# Editing a minibinder against ribosome-binding factor A

Target, ribosome-binding factor A from Eubacteriales: MSYQRAERIAEEIKRELSDILRSHVRDPRITEMVSVVKVEVSKDLRHAKIYVSVLGDKEEKQKTMEGLDRATGFIRKELGQRLGLRYVPEIRFILDESIEYSIHIAQKIEELKKKEQDENQ

Starting binder: QSLTEILEELVELTKKLVKYAKKKEIRKVYRILKSFIEKNVSKEEQQVFIDILIELMNYFLKLKQ

Backbone model:
Amino acid sequence: MSYQRAERIAEEIKRELSDILRSHVRDPRITEMVSVVKVEVSKDLRHAKIYVSVLGDKEEKQKTMEGLDRATGFIRKELGQRLGLRYVPEIRFILDESIEYSIHIAQKIEELKKKEQDENQ
Amino acid sequence: QSLTEILEELVELTKKLVKYAKKKEIRKVYRILKSFIEKNVSKEEQQVFIDILIELMNYFLKLKQ
């Protein structure tokens, strides 16, 4: 197994999970103000850590994390179907409270958009 | 407008609205800024901008404290 496969699966999980959380999860504990910040997939592809950012107070964050934990089975099923994986990684949700990480992501995306514009010229 | 210019406007709007928002108004501010994204950003790009919005709001809220 290569690091490249785990990284590709992590990127696919991040994209599909963002859609699942906004469109298909109907747990009232889960606030709409949730972002999937980062996904780490183990080298053996058996485990995935899902780092989420939640906008809200401490109680809203805790309720959202409880709702995500309750929805893990549903989410794994949806990911398996969308990604065509025979063995879907076990998923663990982790609340990310890092502000510096958030700003780094925004800056990196802006830099990629500037590169895209320069190439079109 | 380019995506970079839209992102710059989003950052300025977020900073301004969060600065004056009370705690009970944070969900309302989020909805306003999400609507801005939906009107100005193509569907393909909206998810990325919404993720950035949530992180920006967290950032500016922590600065108030």

All structures and outcomes here are computed predictions of binding, based on a modelled interface rather than on measurement.

1. L61V shortens a leucine on binder helix 3 that only grazes target L55. The variant ranks about the same, so the starting binder remains the working design. Valine also just brushes L55, which suggests that this position contributes little to the interface.

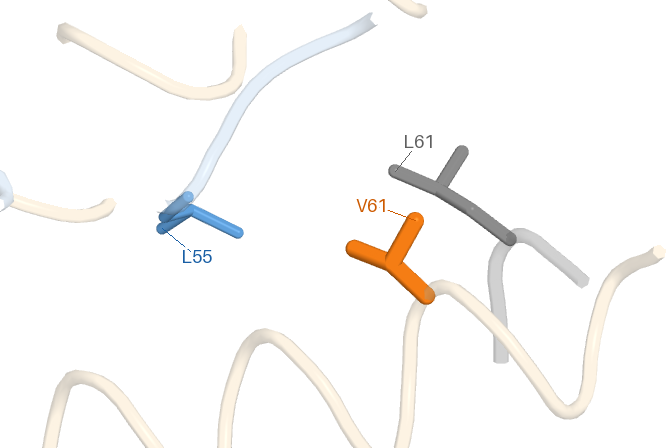
L61V beside target L55, with the old side chain in gray, the new one in orange and the target residue in blue. Only one of the repeated predictions is pictured each time, with dashes for its possible hydrogen bonds; the discussion ignores those that don't recur across predictions.

2. I26A and Y30F alter helix 2 of the binder, where I26 rests on target L55 and Y30 on target E32 and M33, while K62R changes a helix 3 contact with target I99. Together they rank worse. No reliable binding arrangement emerges. Alanine may be too short to reach L55, but the edits cannot be separated.

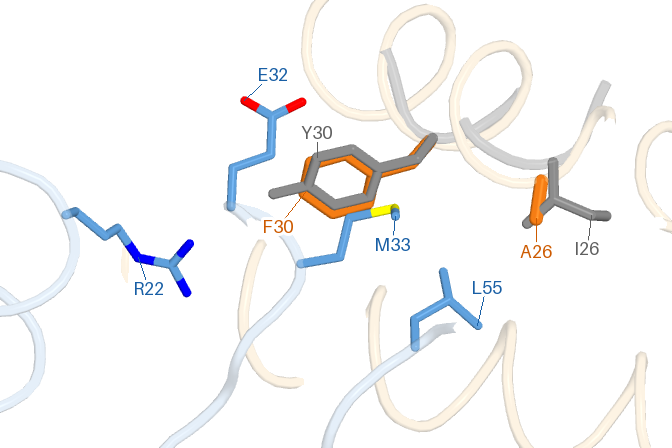
Y30F and I26A, superposed on the earlier pose, near target R22, E32, M33 and L55.

3. Q47N removes one methylene from a helix 3 glutamine that touches target S18 and hydrogen-bonds to target R22. It scores above the start and becomes the working design. Asparagine keeps both contacts, while binder D51 switches its hydrogen bond from target S35 to S18. The shorter amide may let this polar cluster settle more comfortably.

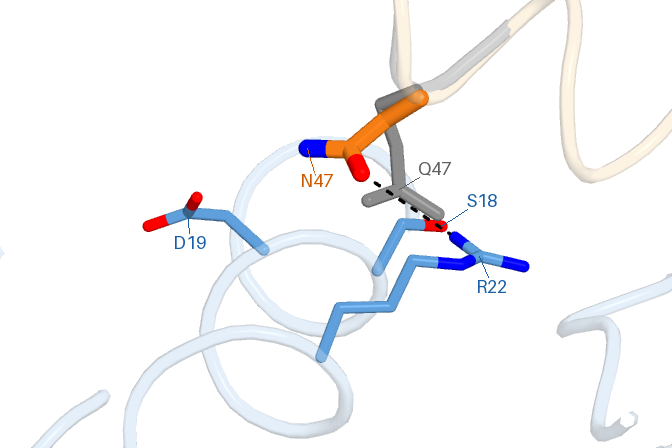
Q47N with target S18, D19 and R22, the old binder superposed on the new pose.

4. Y30D replaces the helix 2 tyrosine, which lies against target E32 and M33 and now hydrogen-bonds to the E32 backbone. The predicted loss is large, and the binder's placement becomes uncertain. Aspartate probably gives up the ring's packing while bringing a negative charge close to that glutamate.

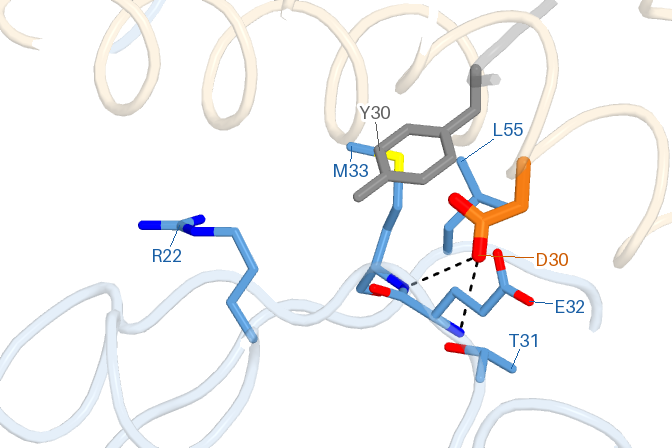
Y30D among target R22, T31, E32, M33 and L55.

5. S2Q changes a binder loop residue that skims target E116. With it come Y30Q, at the ring on target E32 and M33, and N47S, at the amide on target S18 and R22. This combination ranks far lower and has no dependable pose. Losing the ring is a plausible cause, as in trial 4, though serine may also fall short of R22.

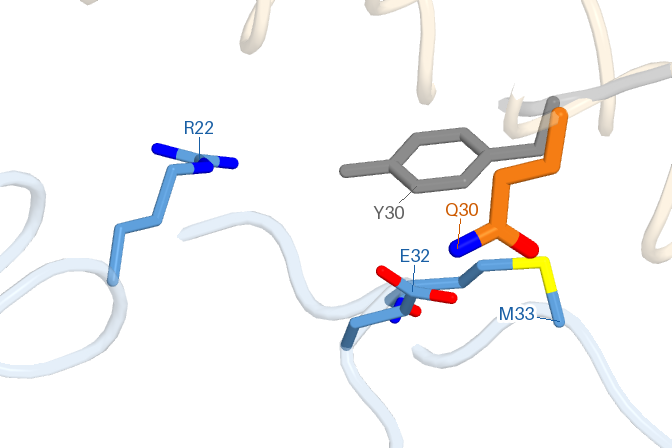
Y30Q, overlaid on the earlier pose, beside target R22, E32 and M33.

6. T4M edits a helix 1 threonine in faint contact with target L112 and E116. On helix 3, N58L replaces a hydrogen-bond partner of target S53, and Y59S removes a ring from target S102, I103 and A106. The result is a large predicted gain, and all three edits carry forward. M4 meets target K113, L58 nestles against target V54, L55 and Y101, and S59 also touches Y101. New salt bridges join binder K34 to target E32 and binder E45 to target K115. Leucine seems well suited to its largely nonpolar neighbors, but its share of the gain is not isolated.

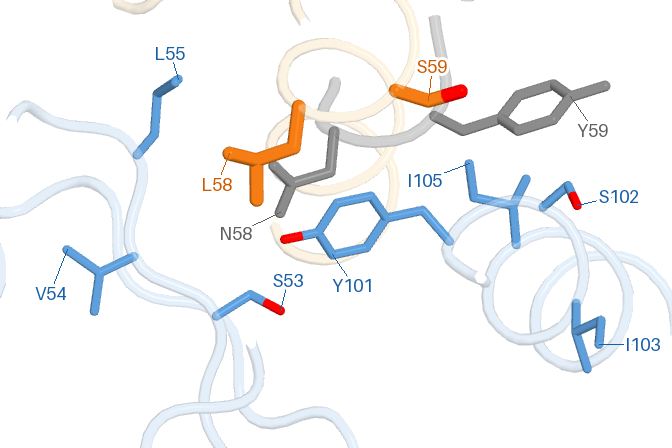
N58L and Y59S with target S53, V54, L55, Y101, S102, I103 and I105.

7. M57R substitutes arginine for the helix 3 methionine lying on target L55. It scores far below the working design, without a trustworthy pose. The likely cost is placing a charge against leucine, which offers nothing to compensate for the water that arginine must shed.

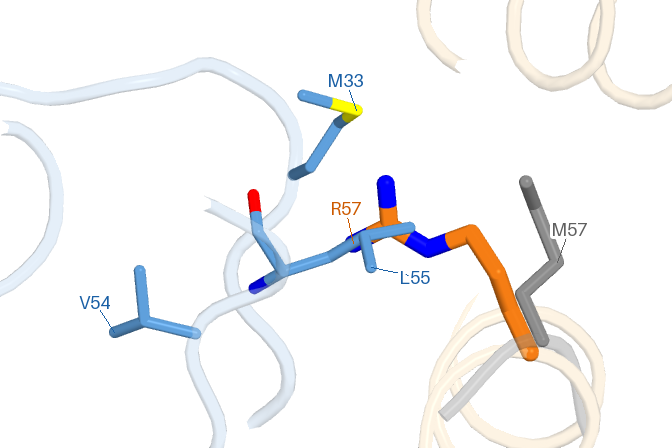
M57R, superposed on the earlier pose, near target M33, V54 and L55.

8. R27K changes a helix 2 arginine that touches target M33 and pairs with target E32 and E60. Y30F removes the hydroxyl from the ring on E32 and M33. E45Y replaces a helix 3 glutamate paired with target K115 but close to target E119. The trio ranks higher and becomes the working design. K27 and F30 keep the packing without the salt bridges or backbone hydrogen bond, and Y45 spreads across target L112, K115 and E116. Broader packing and relief of repulsion from E119 could explain the gain, though no edit is tested alone.

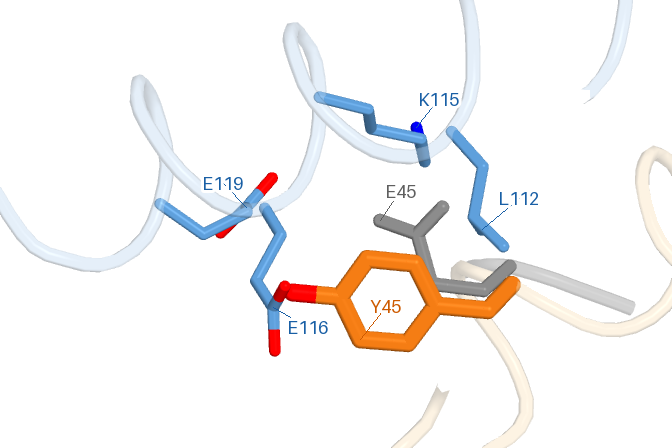
E45Y with target L112, K115, E116 and E119.

9. F30R replaces the ring on target E32 and M33, and K62R alters the contact with target I99 and Y101. D51N neutralizes a helix 3 aspartate that forms salt bridges with target R22 and K108 and hydrogen-bonds to target S18. The variant ranks far worse and cannot be placed with confidence. Losing either the ring or the bridging charge could account for this.

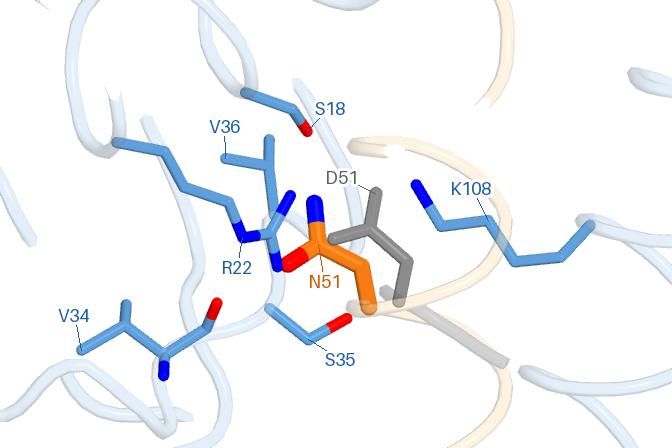
D51N, overlaid on the earlier pose, among target S18, R22, S35 and K108.

10. F30Y restores the hydroxyl beside target E32 and M33, N47A removes the amide from target S18, D19 and R22, and V48H changes a helix 3 valine on target K108 and L112. A large predicted loss follows. Y30 regains its backbone hydrogen bond and H48 makes one to the K108 backbone, but A47 touches only S18. The added bonds may not repay the loss of those to R22, or histidine may suit L112 poorly.

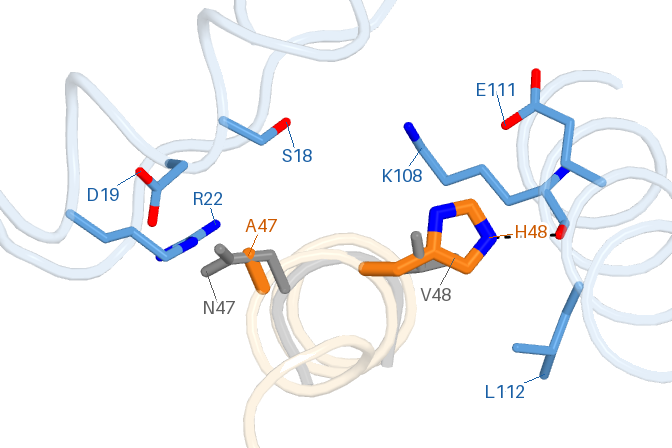
V48H and N47A with target S18, D19, R22, K108, E111 and L112.

11. I26V shortens the side chain on target L55, and F30L replaces the ring on target E32 and M33. E55A truncates a helix 3 glutamate hydrogen-bonded to target S35, S53 and H104. These edits score far below the working design. V26 has no persistent contact, although L30 keeps its neighbors and adds L55. A55 still touches target H104 and I105 but loses the hydrogen bonds, plausibly a substantial part of the cost.

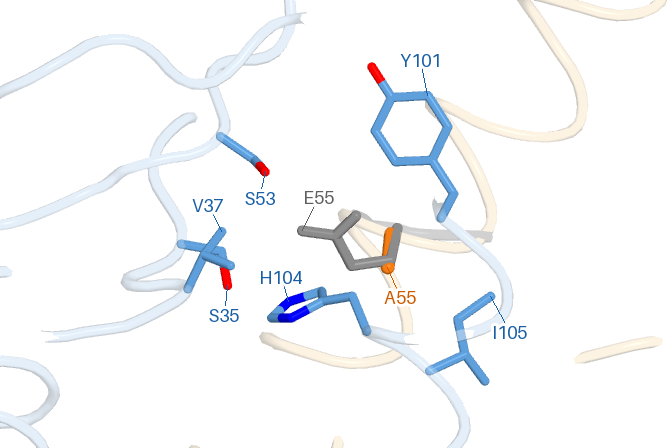
E55A surrounded by target S35, S53, H104 and I105.

12. I52Q puts an amide in place of the helix 3 isoleucine resting on target K108. On its own, it ranks far lower. Glutamine only skims target S102 and I105, and binder M4 and Y45 lose contact with target L112 and E116, respectively. Isoleucine probably helps seat the binder along this target helix by engaging the lysine's nonpolar stem.

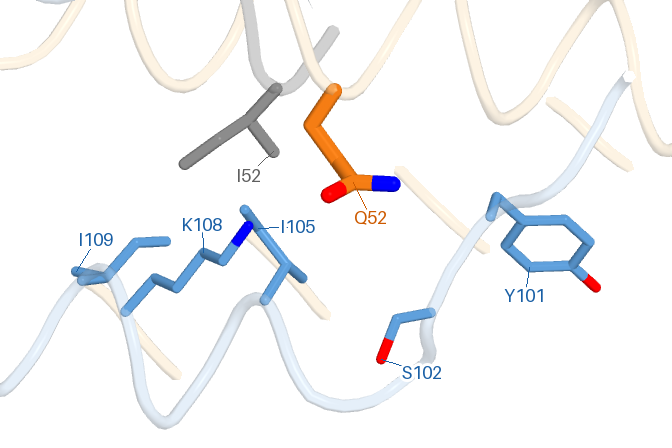
I52Q near target S102, I105, K108 and I109.

13. Y45Q exchanges the tyrosine covering target L112, K115 and E116 for glutamine. The variant ranks much worse. Only the K115 contact survives at this position. Since glutamine is also neutral, avoiding repulsion from target E119 appears insufficient, and the ring's broad surface seems to matter.

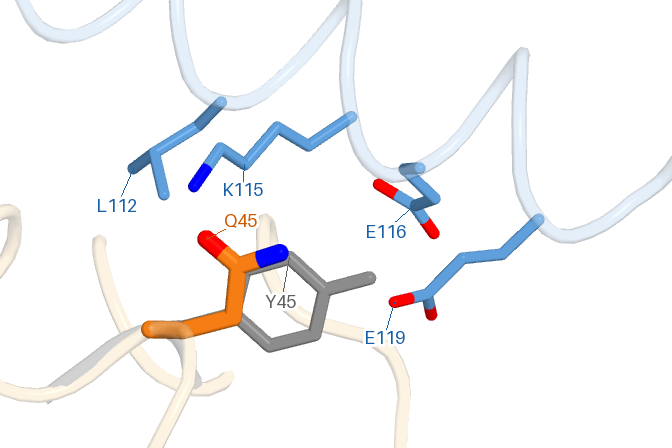
Y45Q beside target L112, K115, E116 and E119.

14. I54Y enlarges a helix 3 isoleucine that sits against target M33, V34 and S35. This brings a large predicted loss, with no convincing docked arrangement. There is probably too little room for a long, rigid tyrosine against this stretch of the target.

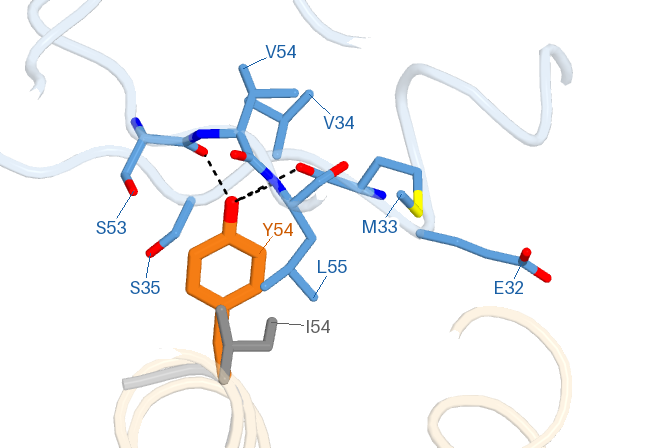
I54Y with target M33, V34, S35, S53 and L55.

15. I52F, I54Q and E55L alter neighboring helix 3 residues. The first touches target K108, the second target M33 through S35, and the third hydrogen-bonds to target S35, S53 and H104. The set scores far below the working design and leaves the pose unresolved. Putting a polar group at a packing site and a hydrocarbon at a hydrogen-bonding site may mismatch both, and phenylalanine could add crowding.

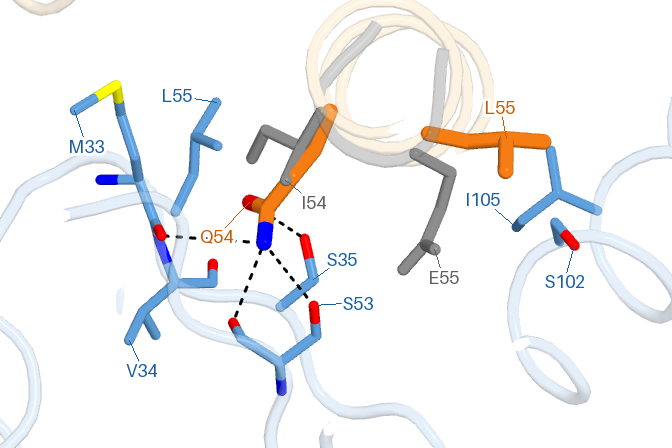
I54Q and E55L, superposed on the earlier pose, near target M33, V34, S35, S53 and I105.

16. F30R replaces the ring on target E32 and M33, Y45I the ring on target L112, K115 and E116, and E55Y the glutamate bonded to target S35, S53 and H104. The variant ranks far worse. R30 pairs with target E60, I45 makes only glancing contacts, and Y55 lies on target Y101, S102 and I105. These new partners apparently cannot make up for the original packing and hydrogen bonds.

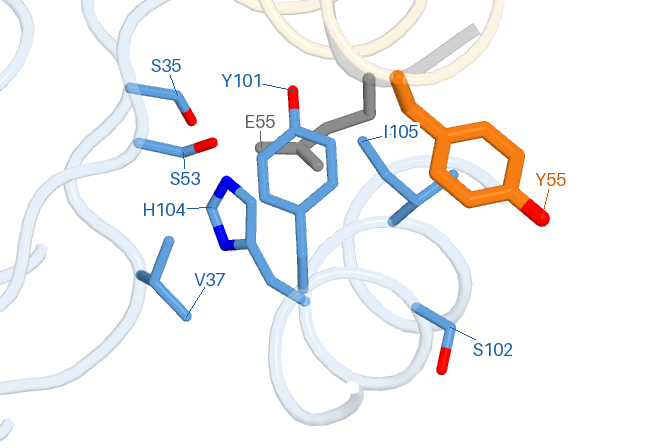
E55Y among target S35, S53, Y101, S102, H104 and I105.

17. L3R and M4W change helix 1, where L3 touches target E116 and M4 touches target L112 and K113, while I52W enlarges the side chain on target K108. The predicted loss is large. R3 forms a salt bridge with E116 and both tryptophans add packing, but binder Y45 and V48 lose L112, and Y45 also loses E116. The bulkier residues may be displacing helix 3 contacts.

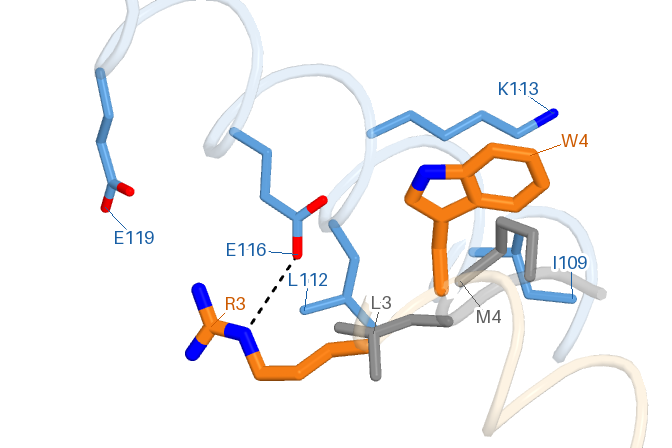
M4W and L3R with target I109, L112, K113, E116 and E119.

18. M4L edits the methionine on target L112 and K113, K34H the helix 2 lysine paired with target E32, and F49R a helix 3 phenylalanine on L112. Together they rank much lower, and no reliable complex is predicted. A charge against L112 or a lost salt bridge could be responsible, but there are no contacts to decide between them.

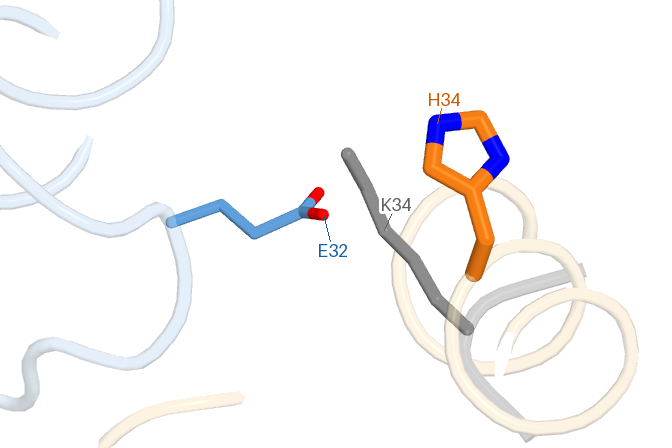
K34H, overlaid on the earlier pose, beside target E32.

The best design is the one from trial 8, which ranks far higher than the start and has a confidently predicted interface. It carries T4M, R27K, Y30F, E45Y, Q47N, N58L and Y59S.

Final binder: QSLMEILEELVELTKKLVKYAKKKEIKKVFRILKSFIEKNVSKEYQNVFIDILIELMLSFLKLKQ

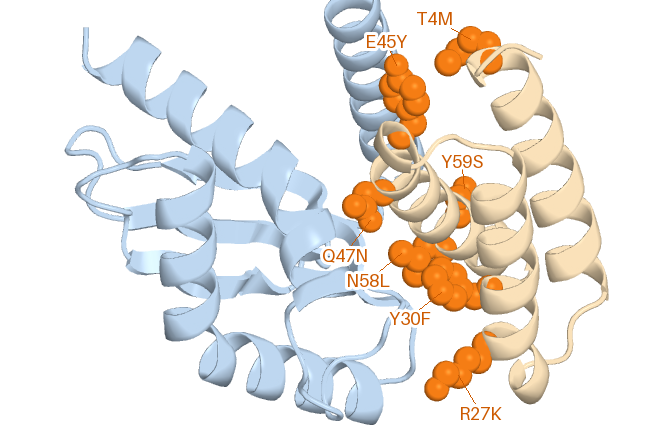
The whole final complex, with the target in pale blue, the binder in pale orange and side chains that differ from the start as orange spheres.

The predictions favor an interface carried mainly by binder helix 3. Its nonpolar contacts are I54 against target M33 through S35, M57 on target L55, and I52 on target K108, with a broad aromatic at 45 covering target L112, K115 and E116. Single edits support each of these. Binder L58 and a small S59 near target Y101, with M4 on helix 1, are favored as a group.

The preferred polar residues are a short amide at binder 47 for target R22, an aspartate at 51 between target R22 and K108, and a glutamate at 55 reaching target S35, S53 and H104, although the evidence for both acids comes from combined edits. On binder helix 2, the predictions favor phenylalanine or tyrosine at 30 against target E32 and M33.

They disfavor charged or small polar replacements at the packing positions, a large ring at binder 54, and new contacts that come at the expense of established ones.